# Fitting a minibinder to a flavodoxin-like surface

How does a small protein hold on to a surface where oily side chains sit among charged ones? Covering the first kind pays, but burying the second without a partner costs. That was the problem posed by a flavodoxin-like domain-containing protein from Entomospira, whose sequence here may be just one domain. The site mixed leucine and phenylalanine with glutamate, histidine and arginine, spread over helices and loops.

Every structure and change in binding described here came from a computer model, and none was observed in an experiment.

The target sequence: MNACVIYNSKTGNTKKIAYSIAKSVNIEAYAVQDVIDLSKVDILFLGDGNYAGNCSSAMQHFIENTLKEISVKHIVIFGTYGGLTNAMQKMRRRLQDLNLPIVPEEFGTKGRAWVFINMFHPNKDALHEADLFAKSIITAYTK

The starting minibinder, 81 residues long: MPRRAILVIEFGAGERTVSQIFHLRDPDLSDAERLERIERMVRAYRENGYTVRKYELDFDPDAQPLKEAVRRRLDAIRAAQ

Predicted structure:
């Protein structure tokens, strides 16, 4: 199984989630600007934050110009602001518009509670949730 | 207006909760396959001690049969817990 994580992170929160996913299933994580020489991936975890209701310009550029050259079987998106935000929905729409193989499942942190939870134990519950998500995805898509 | 079929399941184990989001029109699957994906993820969470607590459905009108099938399946799962 060839899988990896590609992420963009301004504040480090998305990077922490990306590394939790990568560690959970023993794969590599790359910042989106550092991606080179990827030609074939079975499962790609692709993640970003919220930039005025959209994914980052770096991620948009990667999806539109680089990702289409990679042979990917399954794309699984994740984000730090929840999967029902405009940013996550726009990222999914870009992948769909390019006929890229996005899967139904996605991971996002809960929006309404995360500000207060982050003040006390912000990364513990989110990292555990990311760990469980990653394992469940590998189980679902390797058989 | 975008065509939507979004399911959010809240799983719980004691005081801990976790949510799983499904965009059920991605990829283009049969309704039986969509239900199987939901059940597979439910089983994966149950193996880690998490049960279905509640769920939310945000479906466009042309997805009503799928919405009803998902509701019936999740209600049955909750009842069996």
């Amino acid at each position: 199984m060839n899988a990896c994580v590609i992420y963009n992170s301004k504040t480090g929160n998305t990077k922490k989630i990306a590394y939790s996913i990568a560690k959970s299933v023993n794969i590599e994580a790359y910042a989106v600007q550092d991606v080179i020489d990827l030609s074939k991936v079975d499962i790609l975890f692709l993640g970003d934050g919220n930039y005025a209701g959209n994914c980052s310009s770096a991620m948009q550029h990667f999806i539109e110009n680089t990702l289409k050259e990679i042979s990917v079987k399954h794309i699984v998106i994740f984000g730090t602001y929840g999967g029902l935000t405009n940013a996550m929905q726009k990222m999914r729409r870009r992948l769909q518009d390019l006929n890229l193989p996005i899967v139904p499942e996605e991971f996002g942190t809960k929006g309404r509670a995360w500000v207060f939870i982050n003040m006390f134990h912000p990364n513990k519950d989110a990292l555990h949730e990311a760990d469980l998500f990653a394992k469940s995805i590998i189980t679902a898509y390797t058989k | 207006m975008p065509r939507r079929a979004i399911l959010v399941i809240e799983f719980g184990a004691g005081e801990r909760t976790v949510s799983q989001i499904f965009h059920l029109r991605d990829p283009d699957l049969s309704d039986a396959e969509r239900l199987e994906r939901i059940e597979r993820m439910v089983r994966a969470y149950r193996e880690n001690g998490y049960t279905v607590r509640k769920y939310e459905l945000d479906f466009d009108p042309d997805a009503q049969p799928l919405k009803e099938a998902v509701r019936r399946r999740l209600d049955a799962i909750r009842a069996a817990q």

At the outset, the binder's second strand ran along the target's P104–E106 loop, where binder I21 and H23 made backbone hydrogen bonds. The binder's first helix lay against target L132, S136, A140 and Y141. Each trial altered the best design so far, called the reference, and was compared with it. All swaps were in the binder, and every residue named with a number above 81 belongs to the target.

## The second strand and its helical neighbours

Trial 1 made the swap R16->D, and predicted binding became far stronger. The arginine, on the second strand, had simply rested against target H128. Aspartate kept that contact and added a hydrogen bond, while binder S19 gained a backbone hydrogen bond to E129. A short carboxylate is a natural partner for a histidine NH, which probably explains the gain. This design became the reference.

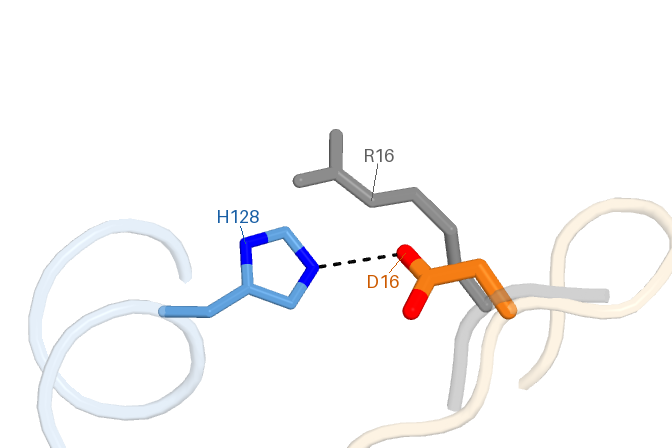
R16->D beside target H128, with the old binder laid onto the new pose, the old side chain gray, the new one orange and target residues blue. Only one of the repeated predictions is pictured each time, with dashes for its possible hydrogen bonds; some don't hold up in repeat predictions, and the text doesn't count them.

Trial 2 combined V18->H with R37->Q and gave weaker predicted binding. On the second strand, histidine kept valine's contacts with target E129 and L132 and added a hydrogen bond to E129. In the first helix, glutamine touched P104 as arginine had. Binder S19 lost its bond to E129, perhaps offsetting the new one, but neither swap could be blamed separately. Both were dropped.

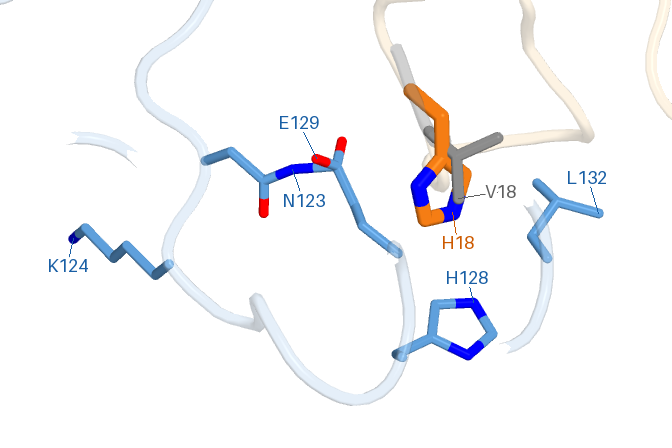
V18->H near target H128, E129 and L132.

With V18->H, F22->L and N48->L together, trial 3 strengthened predicted binding. H18 again bonded to target E129, and L22 took over phenylalanine's contact with E105. In the helix, where asparagine had only grazed the target, leucine settled against K135 and S136, plausibly using the lysine's hydrocarbon stem. The binder also repositioned, gaining a hydrogen bond from Y45 to S136 and a salt bridge from E47 to K143. The credit was shared, and all three swaps entered the reference.

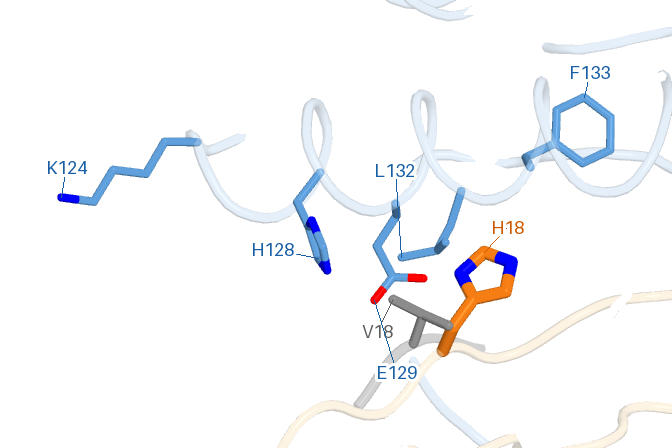
V18->H among target H128, E129, L132 and F133.

Trial 4 introduced D16->E, Y45->V and L48->R, and predicted binding fell sharply. The model could not place this binder reliably, so the new contacts were unknown. Glutamate lengthened the side chain that had bonded to target H128, valine removed the hydroxyl that had bonded to S136, and arginine brought positive charge to a position beside K135. Any of these might have hurt, and the reference stood.

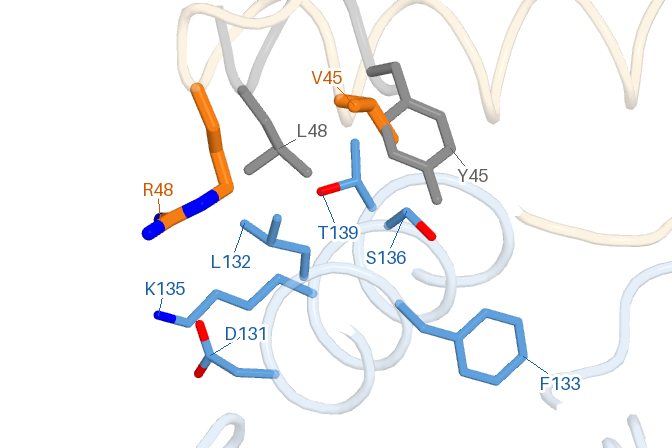
L48->R and Y45->V near target L132, K135, S136 and T139.

## The loop, the helix face and the H128 contact

Predicted binding was much weaker after L24->Q and D26->E in trial 5. Both positions lay in the loop following the second strand. L24 had only brushed target P104, and D26 had been equally marginal near Q96 and I102. The variant had no trustworthy placement, and such faint contacts did not explain so large a loss. The loop's own shape may have suffered. Neither swap was kept.

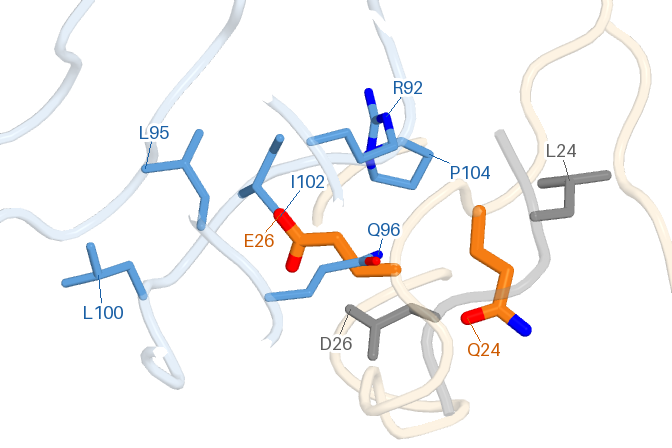
D26->E and L24->Q near target Q96, I102 and P104, with the variant laid onto the earlier design's pose.

A44->R, alone in trial 6, greatly weakened predicted binding. Alanine's methyl group, on the first helix, had fitted against target T139 and A140. With arginine there, the model found no convincing arrangement of the complex. The likely reading was that the helices approached too closely for a long, charged side chain, and alanine stayed.

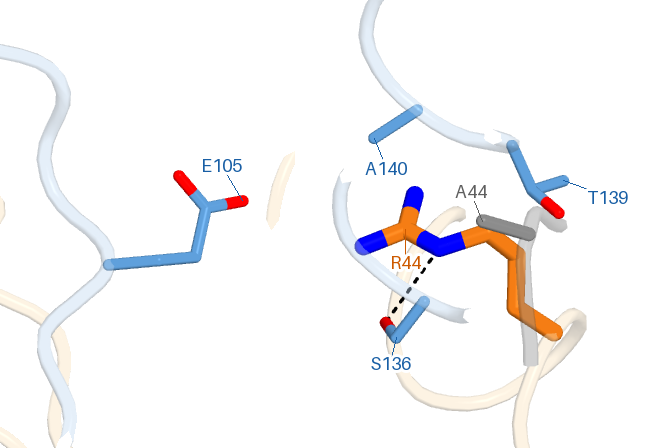
A44->R facing target S136, T139 and A140.

Trial 7 tested D16->G, and predicted binding was far weaker. Aspartate's hydrogen bond to target H128 disappeared, and glycine made no lasting contact in its place. Binder E47 also lost its salt bridge to K143. This suggested that trial 1 had done more than remove an arginine, although glycine's flexibility could also have loosened the strand. The reference kept D16.

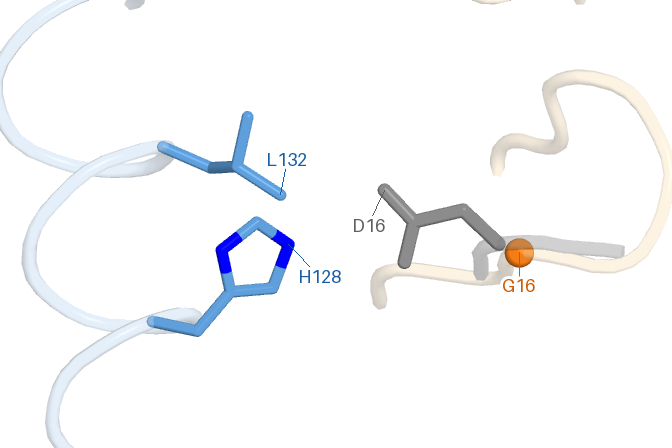
D16->G near target H128 and L132.

In trial 8, A44->L brought a large drop in predicted binding. Alanine's fit against target T139 and A140 again gave way to a complex the model could not settle. Because leucine is uncharged, the two substitutions at this position pointed to bulk as the common difficulty. The swap was discarded.

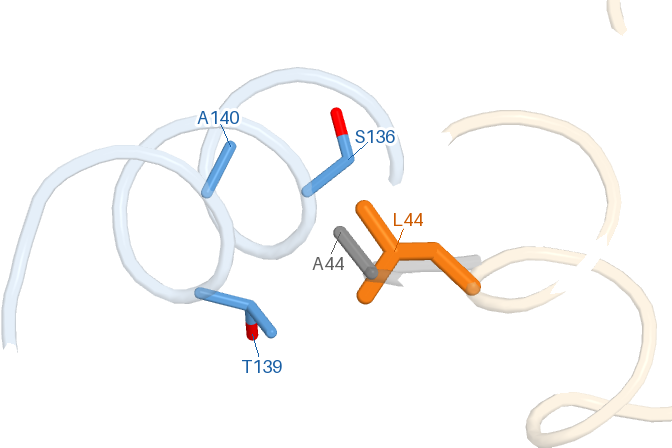
A44->L beside target S136, T139 and A140.

## The third strand and the rim of the site

E56->N left predicted binding essentially unchanged in trial 9. On the third strand, glutamate had touched target F116, whereas asparagine held no consistent contact. Binder D58 also let go of F116, while Y45 picked up L132. The F116 contacts seemed to contribute little, or to be easily compensated. The reference remained in place.

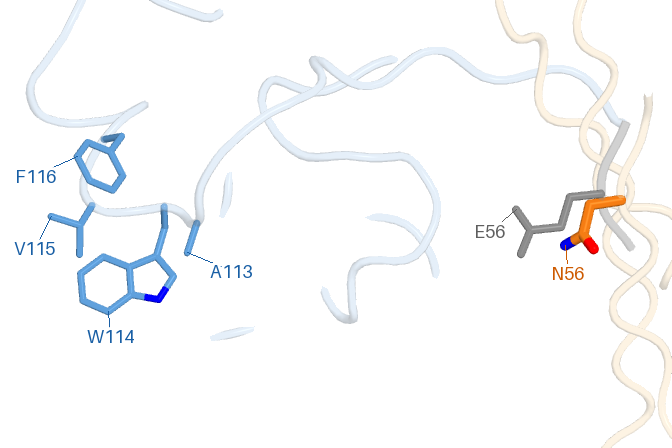
E56->N near target A113, W114, V115 and F116.

Trial 10 paired R25->D with R37->Q, and predicted binding came out stronger. In the loop, arginine had found no regular partner, but aspartate hydrogen-bonded to target Q96. An acid may also have suited the neighbourhood of target R92 better. Q37 preserved the contact with P104, and binder R40 gained one with Y141, though the E47–K143 salt bridge was lost. The new bond made D25 a tempting explanation, but it was not tested alone. Both swaps were carried into the reference.

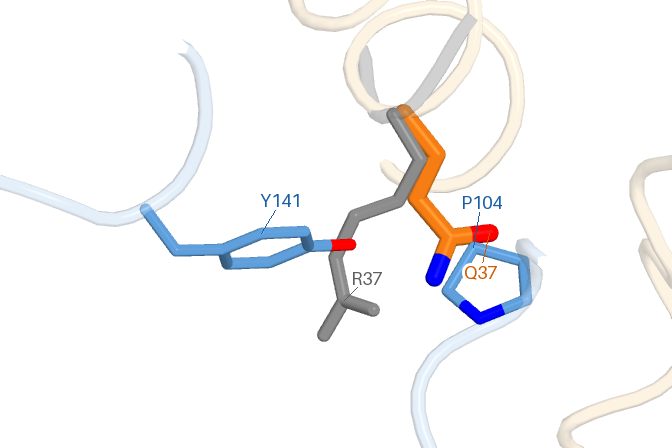
R37->Q beside target P104 and Y141.

H18->N and E56->M, in trial 11, made no clear difference to predicted binding. Asparagine still touched target E129 and L132 but lacked histidine's hydrogen bond. E56, which in this reference lay against I117 and M119, gave way to a methionine against F116. Binder D25 gained a salt bridge to R92, while Y45 lost its bond to S136. Gains and losses may have cancelled, and neither swap was adopted.

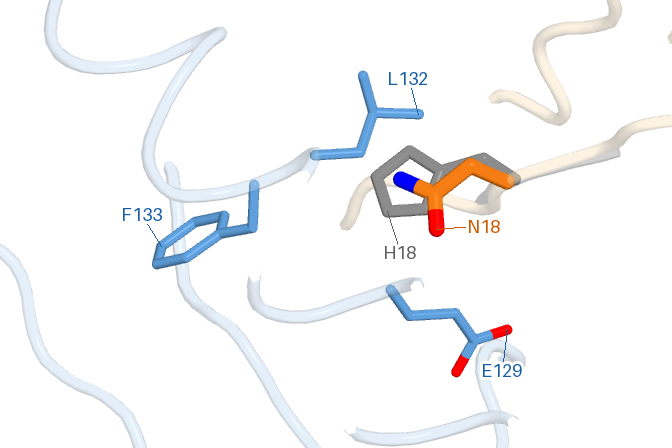
H18->N next to target E129, L132 and F133.

Trial 12 brought in V8->W, D25->Y and R40->V, with much weaker predicted binding as the result. On the first strand, valine had met target I117, while tryptophan only skimmed K110. Y25 still bonded to Q96, but through a backbone hydrogen bond, and the acidic charge was gone. In the helix, V40 kept A140 but lost arginine's contact and hydrogen bond with Y141. Binder Y45 also lost its bond to S136. With several plausible causes and none isolated, the set was dropped.

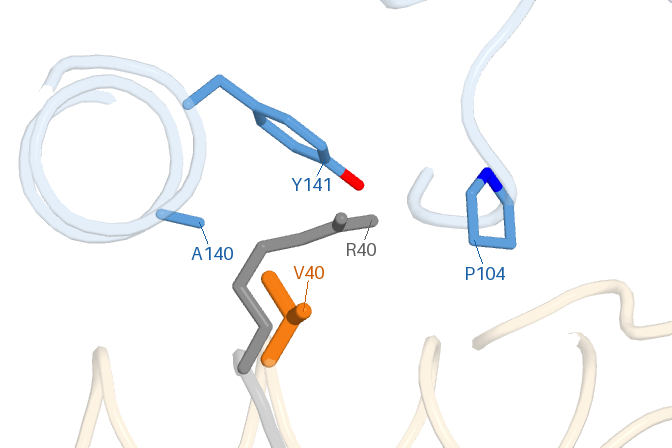
R40->V near target P104, A140 and Y141.

## Across the helix and the sheet

Predicted binding weakened in trial 13, which combined A44->V, L48->V and E56->Y. V44 kept target T139 and A140 and added S136, but V48 no longer reached K135 or S136. Y56 touched L84 instead of I117 and M119. The binder moved, and its R40 and M41 lost contact with A140 and E105 respectively. Extra bulk at 44 and shorter reach at 48 may have unseated the helix, so far as a combined trial could tell. The reference was unchanged.

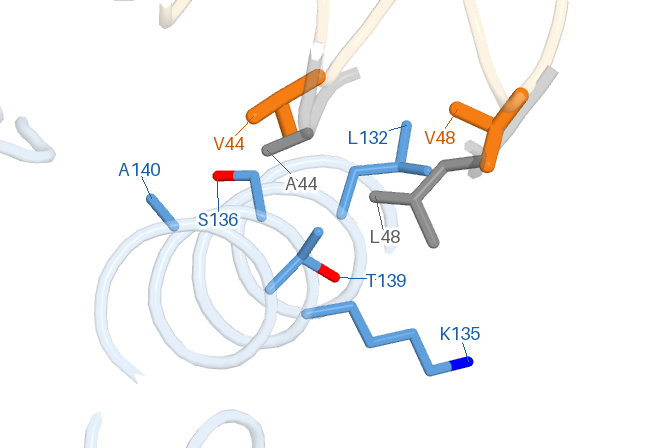
A44->V and L48->V along target K135, S136, T139 and A140.

Trial 14 joined H18->N to M41->N, and predicted binding was far weaker. H18 had bonded to target E129, and M41 had reached from the helix to E105, but the variant could not be positioned with confidence. Since H18->N had been tolerated in trial 11, suspicion fell on shortening the methionine to a polar amide. The accompanying swaps differed, however, so this remained an inference. Neither was retained.

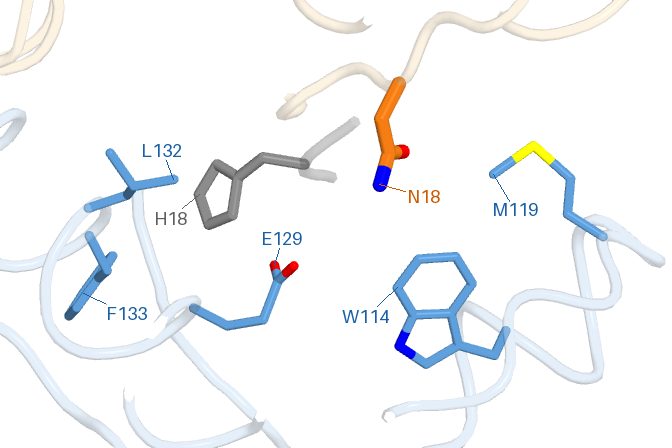
H18->N near target E129, L132 and F133, with the variant laid onto the earlier design's pose.

After P2->F, V8->S and D58->S in trial 15, predicted binding stayed about level. P2, near the binder's N-terminus, had touched target R93, while V8 and D58, on the first and third strands, had touched I117 and F116. None of the replacements kept a dependable contact. These outlying interactions apparently carried little weight, and the reference stayed.

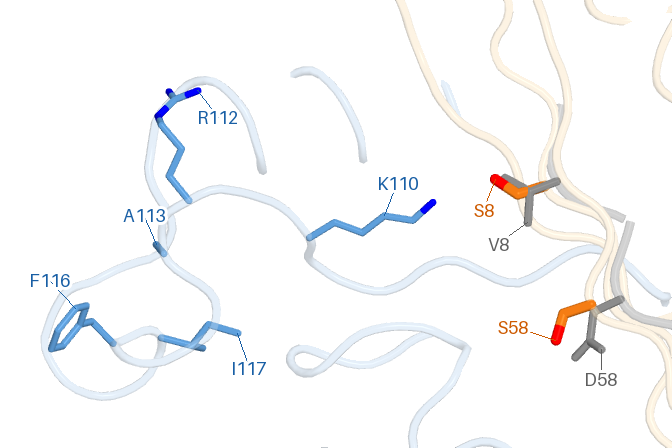
V8->S and D58->S near target K110, F116 and I117.

Trial 16 made the small swap T17->S, and predicted binding hardly moved. Both side chains only grazed target E129, although binder E56 gained a contact with F116. Neighbouring residues on a strand point in opposite directions, so position 17 probably faced away from the surface used by D16 and H18. Threonine was retained.

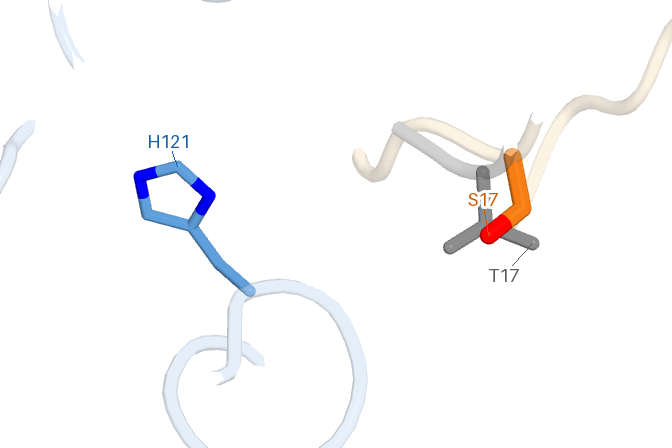
T17->S with target H121.

Y50->Q, in trial 17, caused a steep fall in predicted binding. From the loop after the first helix, tyrosine had covered target L132, which glutamine scarcely reached. Binder H18 also lost its bond to E129, and Q20 and M41 lost E105. New contacts, including a salt bridge from D25 to R92, did not compensate. The broad ring probably both shielded the leucine and steadied its neighbours, and Y50 stayed.

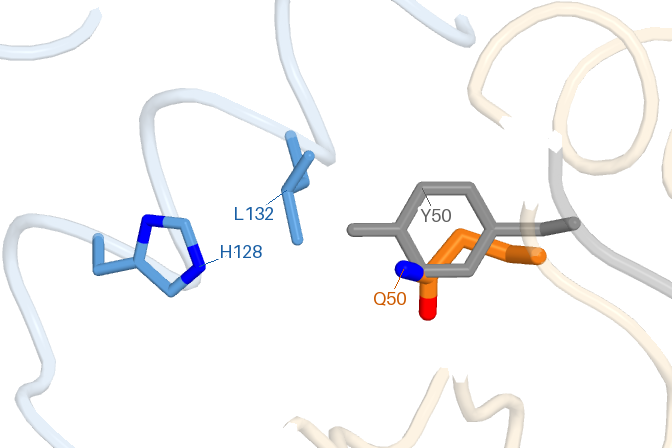
Y50->Q beside target H128 and L132.

Trial 18 changed the first helix with Q37->H, M41->R and Y45->Q, leaving predicted binding much weaker. The original residues had met target P104, E105 and S136 respectively, and the variant had no reliable placement. Arginine might have seemed a good partner for E105, but nothing showed such a pair forming. Replacing methionine and tyrosine may have made the helix face too polar. The swaps were set aside.

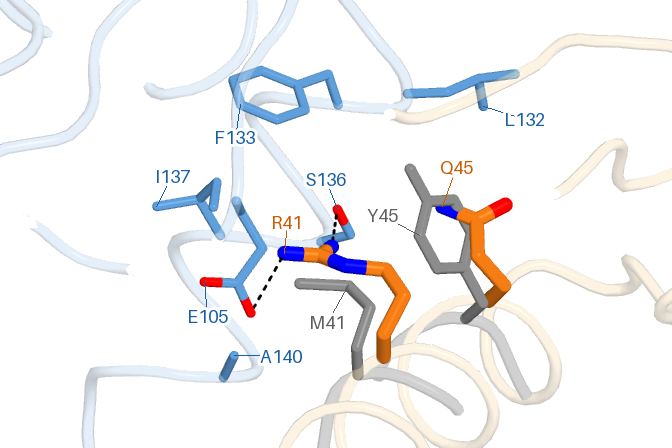
M41->R and Y45->Q near target E105, L132, F133 and S136.

With I21->M and K54->T, trial 19 gave far weaker predicted binding. I21 had lain against target E106 and shared a backbone hydrogen bond with it, whereas methionine touched F116 in a displaced complex. On the third strand, threonine lost lysine's contact with M119. The bonds from binder D16 to H128 and D25 to Q96 vanished too. Isoleucine's branched side chain may have helped hold the strand in register, though the two swaps were not separated. Neither was kept.

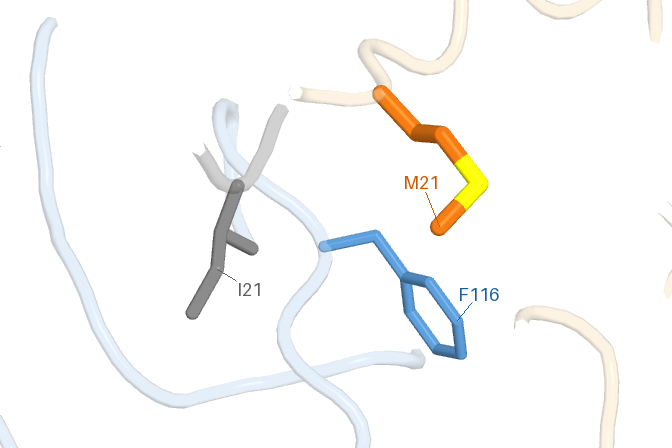
I21->M with target F116, the old binder laid onto the new pose.

## What the surface asks of a binder

The best design overall came from trial 10 and carried R16->D, V18->H, F22->L, R25->D, R37->Q and N48->L. Its predicted binding was far stronger than the starting design's, and its interface was modelled with confidence.

Its sequence: MPRRAILVIEFGAGEDTHSQILHLDDPDLSDAERLEQIERMVRAYRELGYTVRKYELDFDPDAQPLKEAVRRRLDAIRAAQ

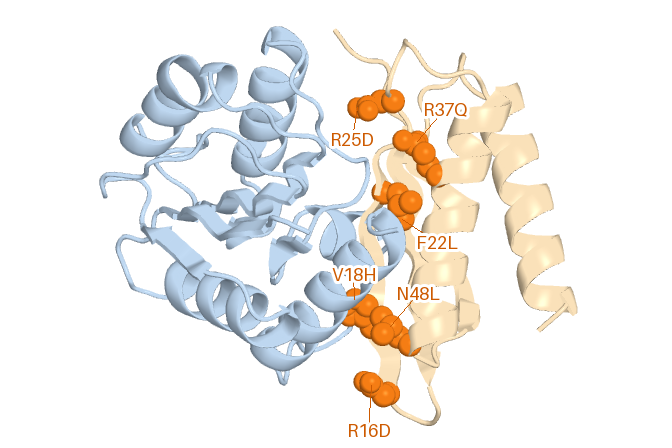
The whole final complex, with the target pale blue, the binder pale orange and side chains that differ from the start as orange spheres.

The predictions favored a strand held along the target's P104–E106 loop by binder Q20, I21 and H23, with a helix lying close alongside. The clearest preferences, each supported by single swaps, were a short acid at 16 for target H128, a small side chain at 44 for T139 and A140, and tyrosine's ring at 50 over L132.

Less certainly, because they came from combined swaps, the predictions favored an acid at 25 near target Q96, leucine at 48 against K135 and S136, methionine at 41 against E105, and side chains at 40 and 45 able to hydrogen-bond to Y141 and S136. Position 18 accepted histidine or, in one setting, asparagine, and positions 2, 8, 17, 56 and 58 each tolerated some change.

The changes to avoid, on these predictions, were glycine at 16, bulk at 44 and loss of the ring at 50, with caution due for any that disturbed the strand pairing or made the helix face more polar.